A glutamate near the end of a helix, flanked by other acidic residues, was the landmark of this site. It belonged to our target, a heavy-metal-associated domain-containing protein from Eubacteriales, and the binder was an antibody Fv. All structures and binding effects here were model predictions, and experiments might tell a different story.

The target sequence: MNQVHYNVSGLINNPVKTQVKNVLEEIDGVQKVNIDLGRSTVEVHYNDPADDCSIRNAIEHVGCKVND

The starting antibody: VH: EVKLQESGPGLVAPSQSLSITCTVSGFDVKYRAVNWVRQPPGKGLEWLGMIDADGEKTYNSALKSRLSISKDNSKSQVFLKMNSLQTDDTARYYCARRHLNPGGEWGAYWGQGTSVTVSS VL: DIELTQSPASLAVSLGQRATISCRASKSVQLLDANRLFWYQQKPGQPPKLLIYLGSKRASGVPDRFWGSGSGTDFTLNIHPVEEEDAATYYCQHDLLNIYTFGAGTKLEIK

Numbering runs sequentially along each chain, rather than by an antibody scheme. Antibody residues are introduced as heavy-chain or light-chain, and the residues they touch are the target's. That landmark was Glu26, near Glu25 and Asp28, with His61 on another helix. Each variant was built on the best design so far, the reference, and compared with it.

We begin with heavy-chain p.Asp52Ser, p.Arg98Ser and p.Gly104Arg. Asp52 had sat near the like charge of Glu25, Arg98 had formed a salt bridge with Glu26, and the backbone of Gly104 had hydrogen-bonded to His61. Together, the substitutions were predicted to make the antibody bind far worse. The complex could not be placed reliably, so the lost salt bridge was only a suspect.

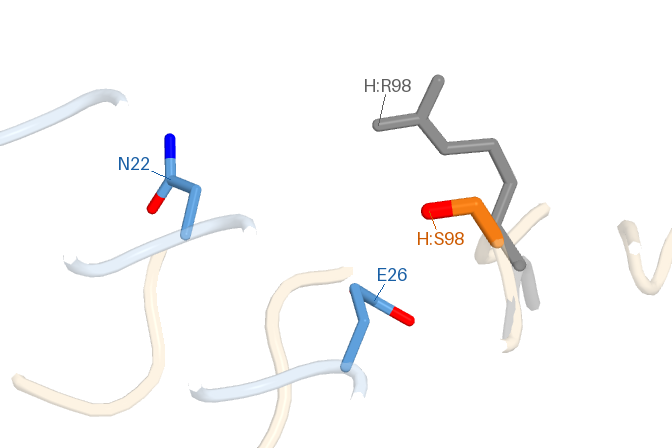
Heavy-chain p.Arg98Ser beside target Asn22 and Glu26, with the old side chain gray, the new one orange and target residues blue. These views use one predicted model apiece and draw its polar contacts as dashes; the text counts only contacts that most of the models share.

Heavy-chain p.Gly104Arg then came alone, at the same backbone contact with His61. For this variant, the modelled interface bound worse. The arginine lay against Cys53, Ser54 and Asn57, while heavy-chain Trp106 lost its hold on Glu26 and His61. A long side chain here probably disturbed the third heavy-chain loop.

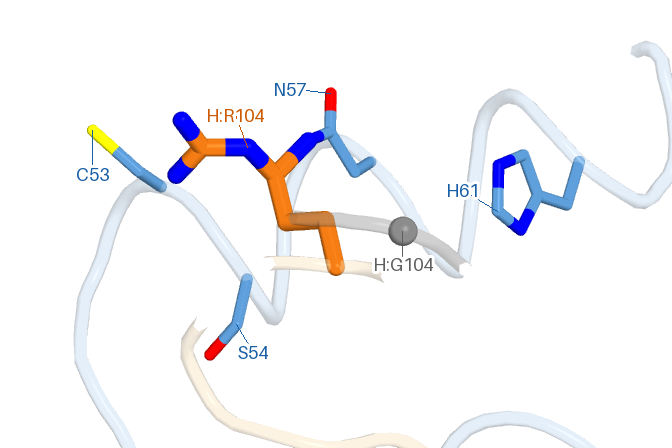
Heavy-chain p.Gly104Arg with target Cys53, Ser54, Asn57 and His61.

Next, heavy-chain p.Asp52Tyr, beside Glu25, joined light-chain p.Leu32Met and p.Leu54Ser. Leu32 had nestled against Ile12, Val16, Gly63 and Cys64, and Leu54 against His61. Modelled with the target, this was seemingly a far weaker binder. Tyrosine reached Thr18 and Asn22, methionine touched Gly10 and Gly63, and serine hydrogen-bonded to His61. Reduced hydrophobic packing may have contributed, as may another loss of the bond between heavy-chain Trp106 and Glu26.

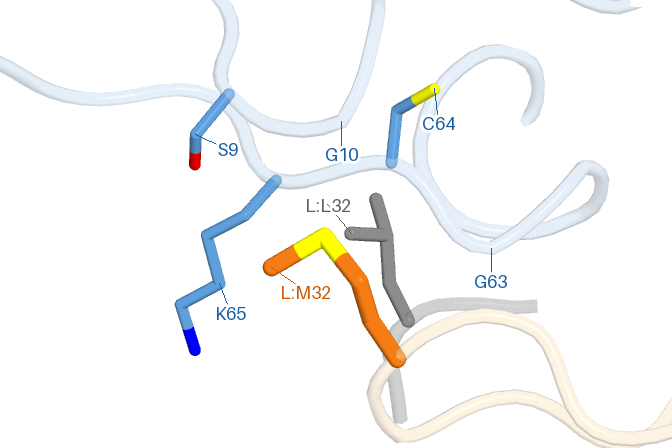
Light-chain p.Leu32Met near target Gly10, Gly63 and Cys64, with the old binder laid onto the new pose.

Heavy-chain p.Asp52Asn removed the negative charge beside Glu25 while keeping a similar shape. The prediction: essentially no change in binding. Asparagine only grazed Lys21 and Glu25, suggesting that the apparent repulsion had cost little.

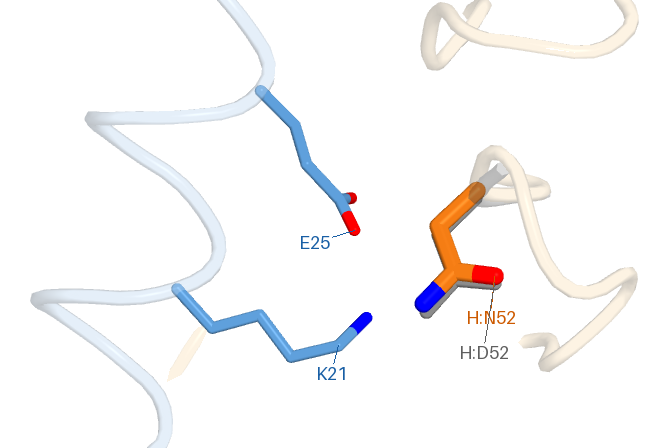
Heavy-chain p.Asp52Asn with target Lys21 and Glu25.

Heavy-chain p.Phe27Ile, p.Arg98Asn and p.Gly104Tyr altered a faint contact with Asp28, the salt bridge to Glu26 and the backbone contact with His61. In the model, they seemed to hurt binding badly. Isoleucine remained peripheral, asparagine scarcely reached Glu26, and tyrosine hydrogen-bonded to Asp51 and lay along Cys53, Ser54 and Asn57. Heavy-chain Trp106 again let go of Glu26, so a weakened grip on that glutamate was a plausible cause.

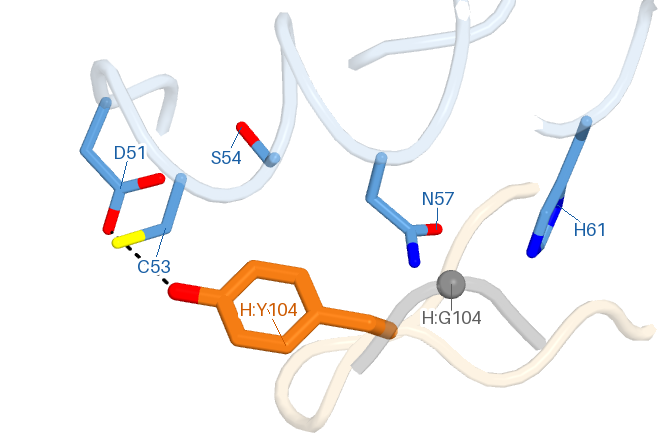
Heavy-chain p.Gly104Tyr with target Asp51, Cys53, Ser54, Asn57 and His61.

Light-chain p.Ala34Val enlarged a residue that had just brushed His61, Val62 and Gly63. It was predicted to make the antibody bind better, and became the reference. Valine settled against Val62, probably filling a small hydrophobic gap. Elsewhere, heavy-chain Asp52 gained a salt bridge with Lys21.

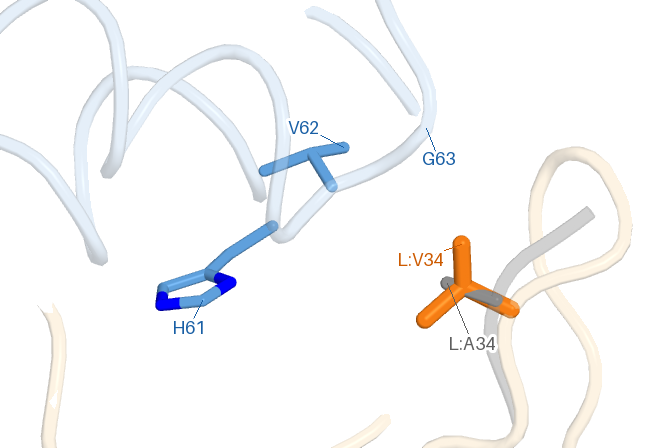
Light-chain p.Ala34Val with target His61, Val62 and Gly63.

Heavy-chain p.Asp52Ser now came alone, replacing an aspartate that paired with Lys21 but sat close to Glu25. For this variant, the computed interface bound about as well as before, and the reference stayed. Serine made no lasting contact. Perhaps attraction and repulsion had roughly cancelled.

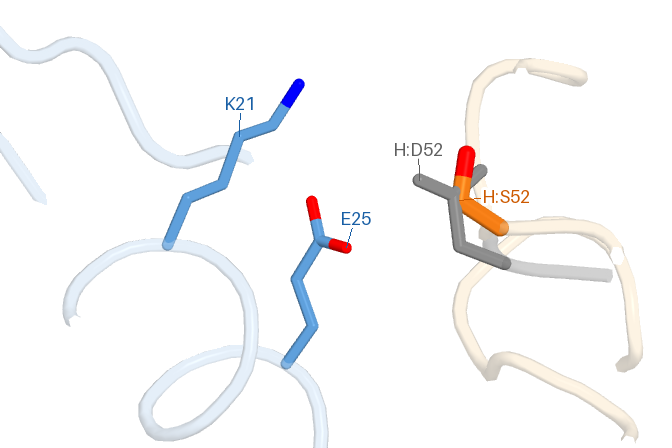
Heavy-chain p.Asp52Ser with target Lys21 and Glu25.

Heavy-chain p.His99Lys and p.Leu100Phe came with light-chain p.Tyr100Arg. The histidine had grazed Glu26, and the tyrosine had hydrogen-bonded to Asn22. The leucine had rested on Ile27, Ala58 and His61, its backbone bonded to that of Glu26. The modelled variant was seemingly a stronger binder, and all three were carried forward.

Lysine formed a salt bridge with Asp28, and arginine with Glu26. Phenylalanine kept the leucine's contacts and extended its packing to Val23, Glu26 and Asn57. Positive charge suits an acidic surface, and a broad ring can fill the space between helices, but the credit could not be divided.

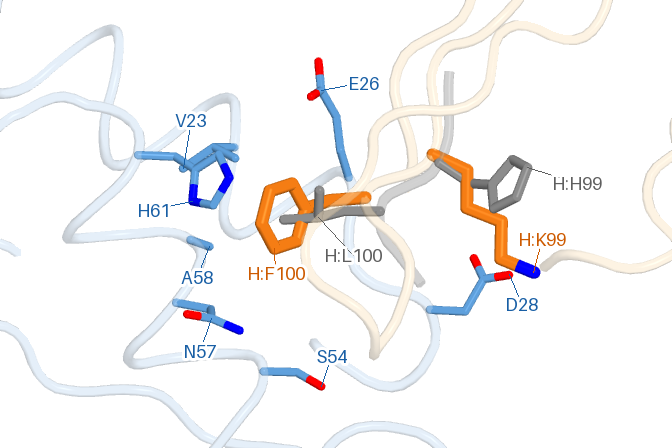
Heavy-chain p.Leu100Phe and p.His99Lys with target Val23, Glu26, Asp28, Asn57, Ala58 and His61.

Then came heavy-chain p.Tyr31Arg and p.Phe100Ile with light-chain p.Leu96His. The tyrosine had leaned on Gln31, the phenylalanine had spanned the helices, and the leucine had skimmed Gln19. The prediction: a worse binder. Arginine hydrogen-bonded to Gln31 and histidine stayed marginal. Isoleucine added a backbone bond to Asp28 but no longer packed against Val23, Asn57, Ala58 or His61, a likely part of the cost.

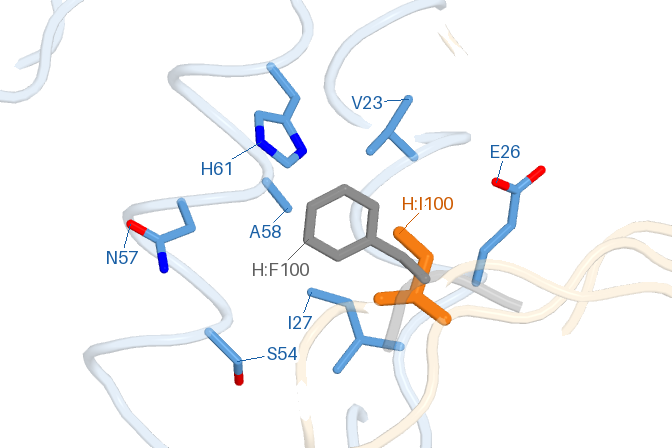
Heavy-chain p.Phe100Ile with target Val23, Glu26, Ile27, Asn57, Ala58 and His61.

Heavy-chain p.Arg97Phe replaced an arginine that paired with Asp28 and hydrogen-bonded to the backbone of Glu26. In the model, this seemed to hurt binding. Phenylalanine found no stable partner, and with neither charge nor a side-chain donor it presumably could not take over the arginine's work.

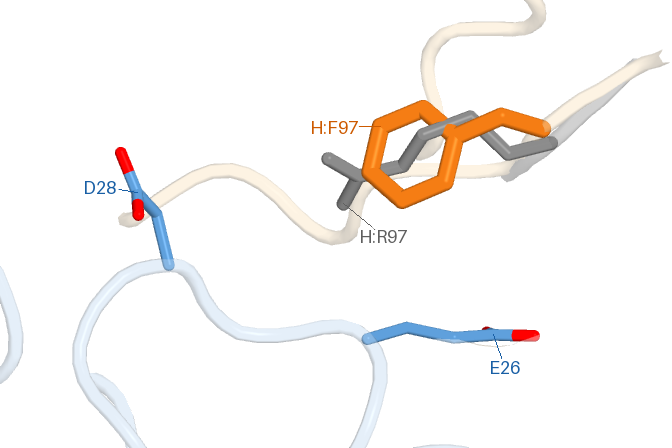
Heavy-chain p.Arg97Phe with target Glu26 and Asp28.

Heavy-chain p.Ala33Ile changed a residue that had no consistent contact with the target. It was predicted to make the antibody bind better, and joined the reference. Isoleucine lay against Asn22 and Glu25, and heavy-chain Ala53 gained packing and a backbone hydrogen bond with Glu25. Even polar residues offer carbon surface, and the larger side chain probably closed a gap over it.

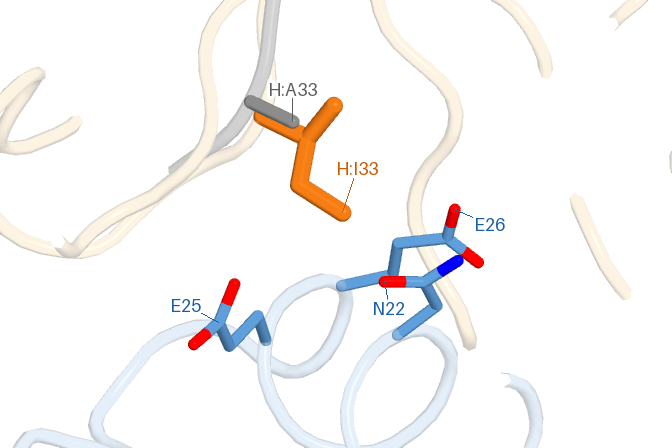
Heavy-chain p.Ala33Ile with target Asn22, Glu25 and Glu26.

Heavy-chain p.Ala53Thr, p.Phe100Val and p.Gly104Ser altered that Glu25 contact, the ring between the helices and the backbone contact with His61. For this variant, the modelled interface bound worse. Threonine hydrogen-bonded to Lys21 and Glu25, and serine touched Asn57. Valine packed against just Glu26 and Ile27, which suggested that it left much of the ring's space empty.

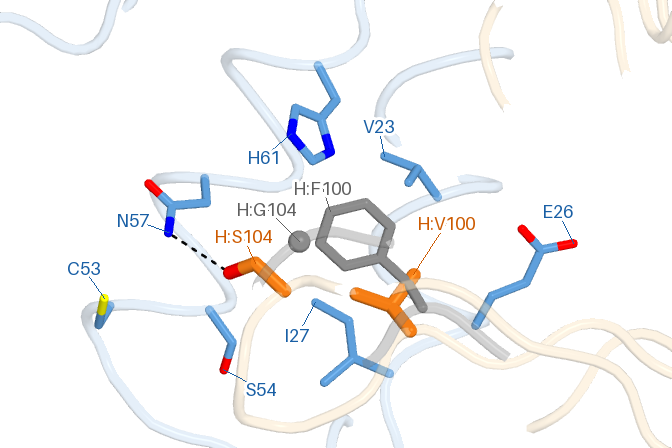
Heavy-chain p.Phe100Val and p.Gly104Ser with target Val23, Glu26, Ile27, Asn57 and His61.

Heavy-chain p.Gly26Lys and p.Arg32Ala were combined with light-chain p.Tyr53Asn. The glycine had grazed Asp28, and the tyrosine His61. The arginine had paired with Asp28 and hydrogen-bonded to the backbones of Glu25, Ile27 and Val30. Modelled with the target, the variant was seemingly little different as a binder, and was not kept. Alanine hardly reached Glu25, the other new residues made no stable contact, and heavy-chain Ile33 gained packing with Glu26. The contacts did not explain why losing such a network cost so little.

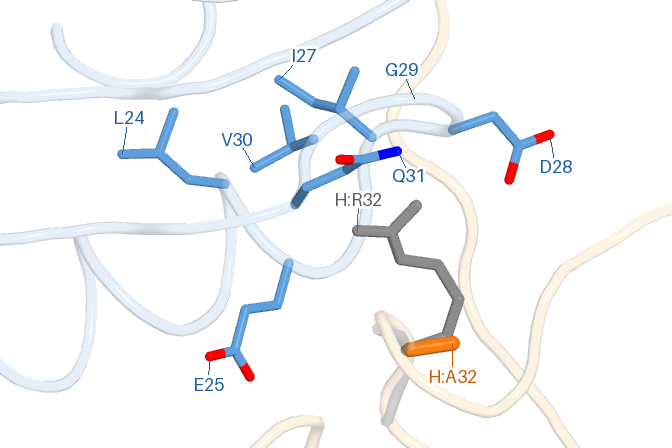
Heavy-chain p.Arg32Ala with target Glu25, Ile27, Asp28 and Val30.

Heavy-chain p.Gly104Ser was next tried alone, at the backbone contact with His61. The prediction: no appreciable change in binding. Serine preserved that bond and added one to Asn57. A small side chain apparently fitted here, which shifted suspicion for the earlier decline toward heavy-chain p.Phe100Val or p.Ala53Thr.

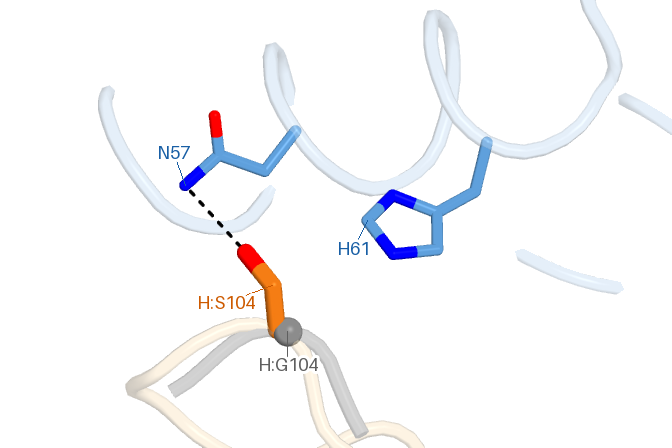
Heavy-chain p.Gly104Ser with target Asn57 and His61.

Heavy-chain p.Phe100Leu came with light-chain p.Arg36Tyr and p.Asn98Asp. The phenylalanine had spanned the helices, the arginine had hydrogen-bonded to Gln19, and the asparagine had touched Thr18 and bonded to Asn22. In the model, the combination seemed to hurt binding. Leucine packed against only Ile27 and Ala58, tyrosine touched Gln19 without a hydrogen bond, and aspartate kept Asn22 but lost Thr18. Heavy-chain Trp106 also released Glu26, so several losses may have added up.

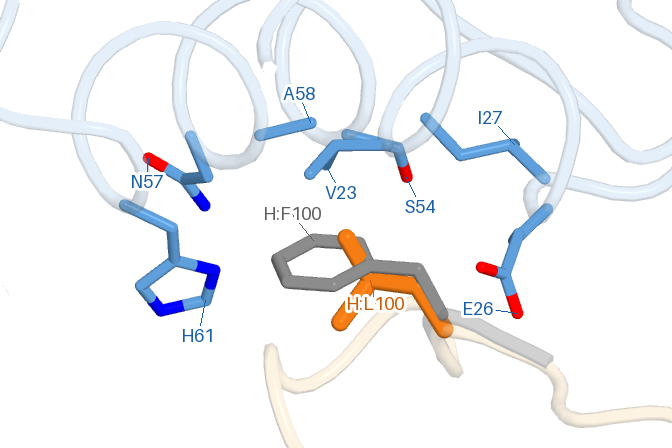
Heavy-chain p.Phe100Leu with target Val23, Glu26, Ile27, Asn57, Ala58 and His61.

Heavy-chain p.Arg32Gln, p.Ile33His and p.Trp106Arg followed. The arginine had held Asp28 and the nearby backbone, the isoleucine had covered Asn22 and Glu25, and the tryptophan had rested on Val23 while bonding to Glu26. The substitutions were predicted to make the antibody bind far worse. Glutamine kept backbone bonds to Ile27 and Val30, histidine lay on Glu25 and Glu26, and the new arginine paired with Glu26. That salt bridge possibly could not repay the lost hydrophobic packing.

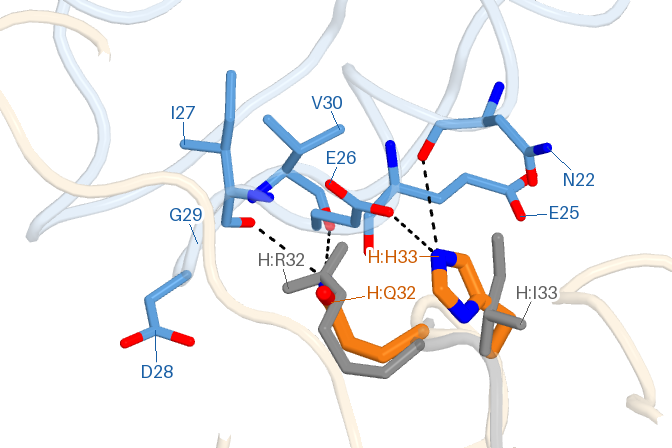
Heavy-chain p.Arg32Gln and p.Ile33His with target Asn22, Glu25, Glu26, Ile27, Asp28 and Val30.

Light-chain p.Tyr53Phe removed the hydroxyl from a framework residue that skimmed His61. For this variant, the computed interface bound much as before. Phenylalanine was equally peripheral, so the hydroxyl had probably contributed little.

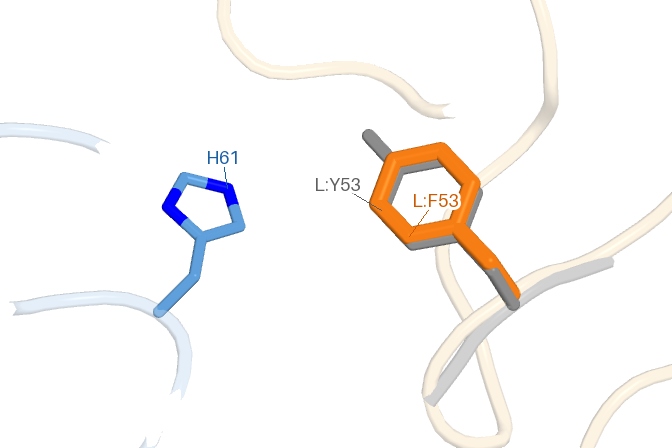
Light-chain p.Tyr53Phe with target His61.

Light-chain p.Leu96His, now alone, changed a residue in slight contact with Gln19. The modelled variant was seemingly about the same as a binder. Histidine also just brushed Gln19, making it an unlikely cause of the decline when it accompanied heavy-chain p.Tyr31Arg and p.Phe100Ile.

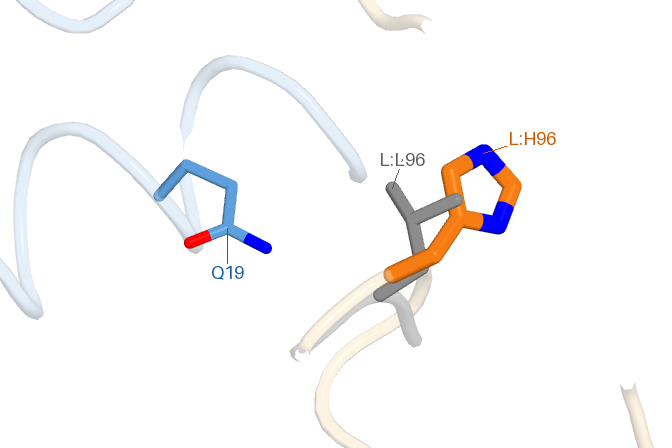
Light-chain p.Leu96His with target Gln19.

The best design therefore carried heavy-chain p.Ala33Ile, p.His99Lys and p.Leu100Phe, with light-chain p.Ala34Val and p.Tyr100Arg. It was predicted to bind far better than the starting antibody, through a confidently modelled interface.

Its sequence: VH: EVKLQESGPGLVAPSQSLSITCTVSGFDVKYRIVNWVRQPPGKGLEWLGMIDADGEKTYNSALKSRLSISKDNSKSQVFLKMNSLQTDDTARYYCARRKFNPGGEWGAYWGQGTSVTVSS VL: DIELTQSPASLAVSLGQRATISCRASKSVQLLDVNRLFWYQQKPGQPPKLLIYLGSKRASGVPDRFWGSGSGTDFTLNIHPVEEEDAATYYCQHDLLNIRTFGAGTKLEIK

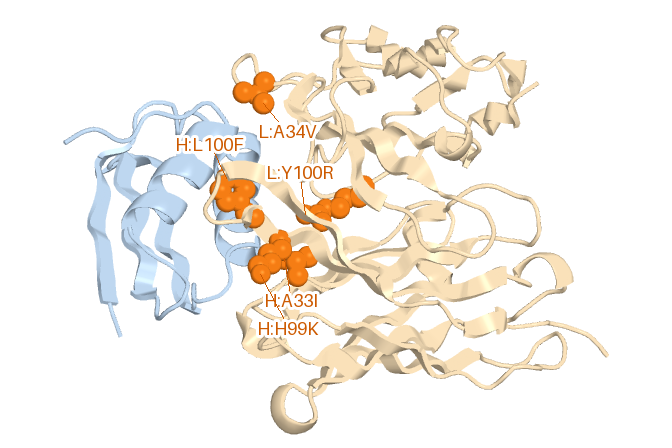
The whole final complex, with the target pale blue, the binder pale orange and side chains that differ from the start as orange spheres.

So what did this target want? The predictions favored positive charge facing Glu26 and Asp28, supplied by heavy-chain Arg97, Arg98 and Lys99 and light-chain Arg100, although only Arg97 was tested alone. They favored aromatic bulk at heavy-chain Phe100, between the helices, and at heavy-chain Trp106, over Val23 and bonded to Glu26, though that evidence came from combined substitutions. The clearest single gains came from branched hydrophobic side chains in place of alanines, with light-chain Val34 against Val62 and heavy-chain Ile33 against Asn22 and Glu25. Light-chain Leu32 and Arg36 maintained contacts around Val16 and Gln19.

The predictions argued against a large side chain at heavy-chain 104, a smaller one at heavy-chain 100, and loss of the arginine at heavy-chain 97. They tolerated serine or asparagine at heavy-chain 52, the changes at light-chain 53 and 96, and, in one combination, even the loss of heavy-chain Arg32. Above all, they favored close packing around a well-paired Glu26.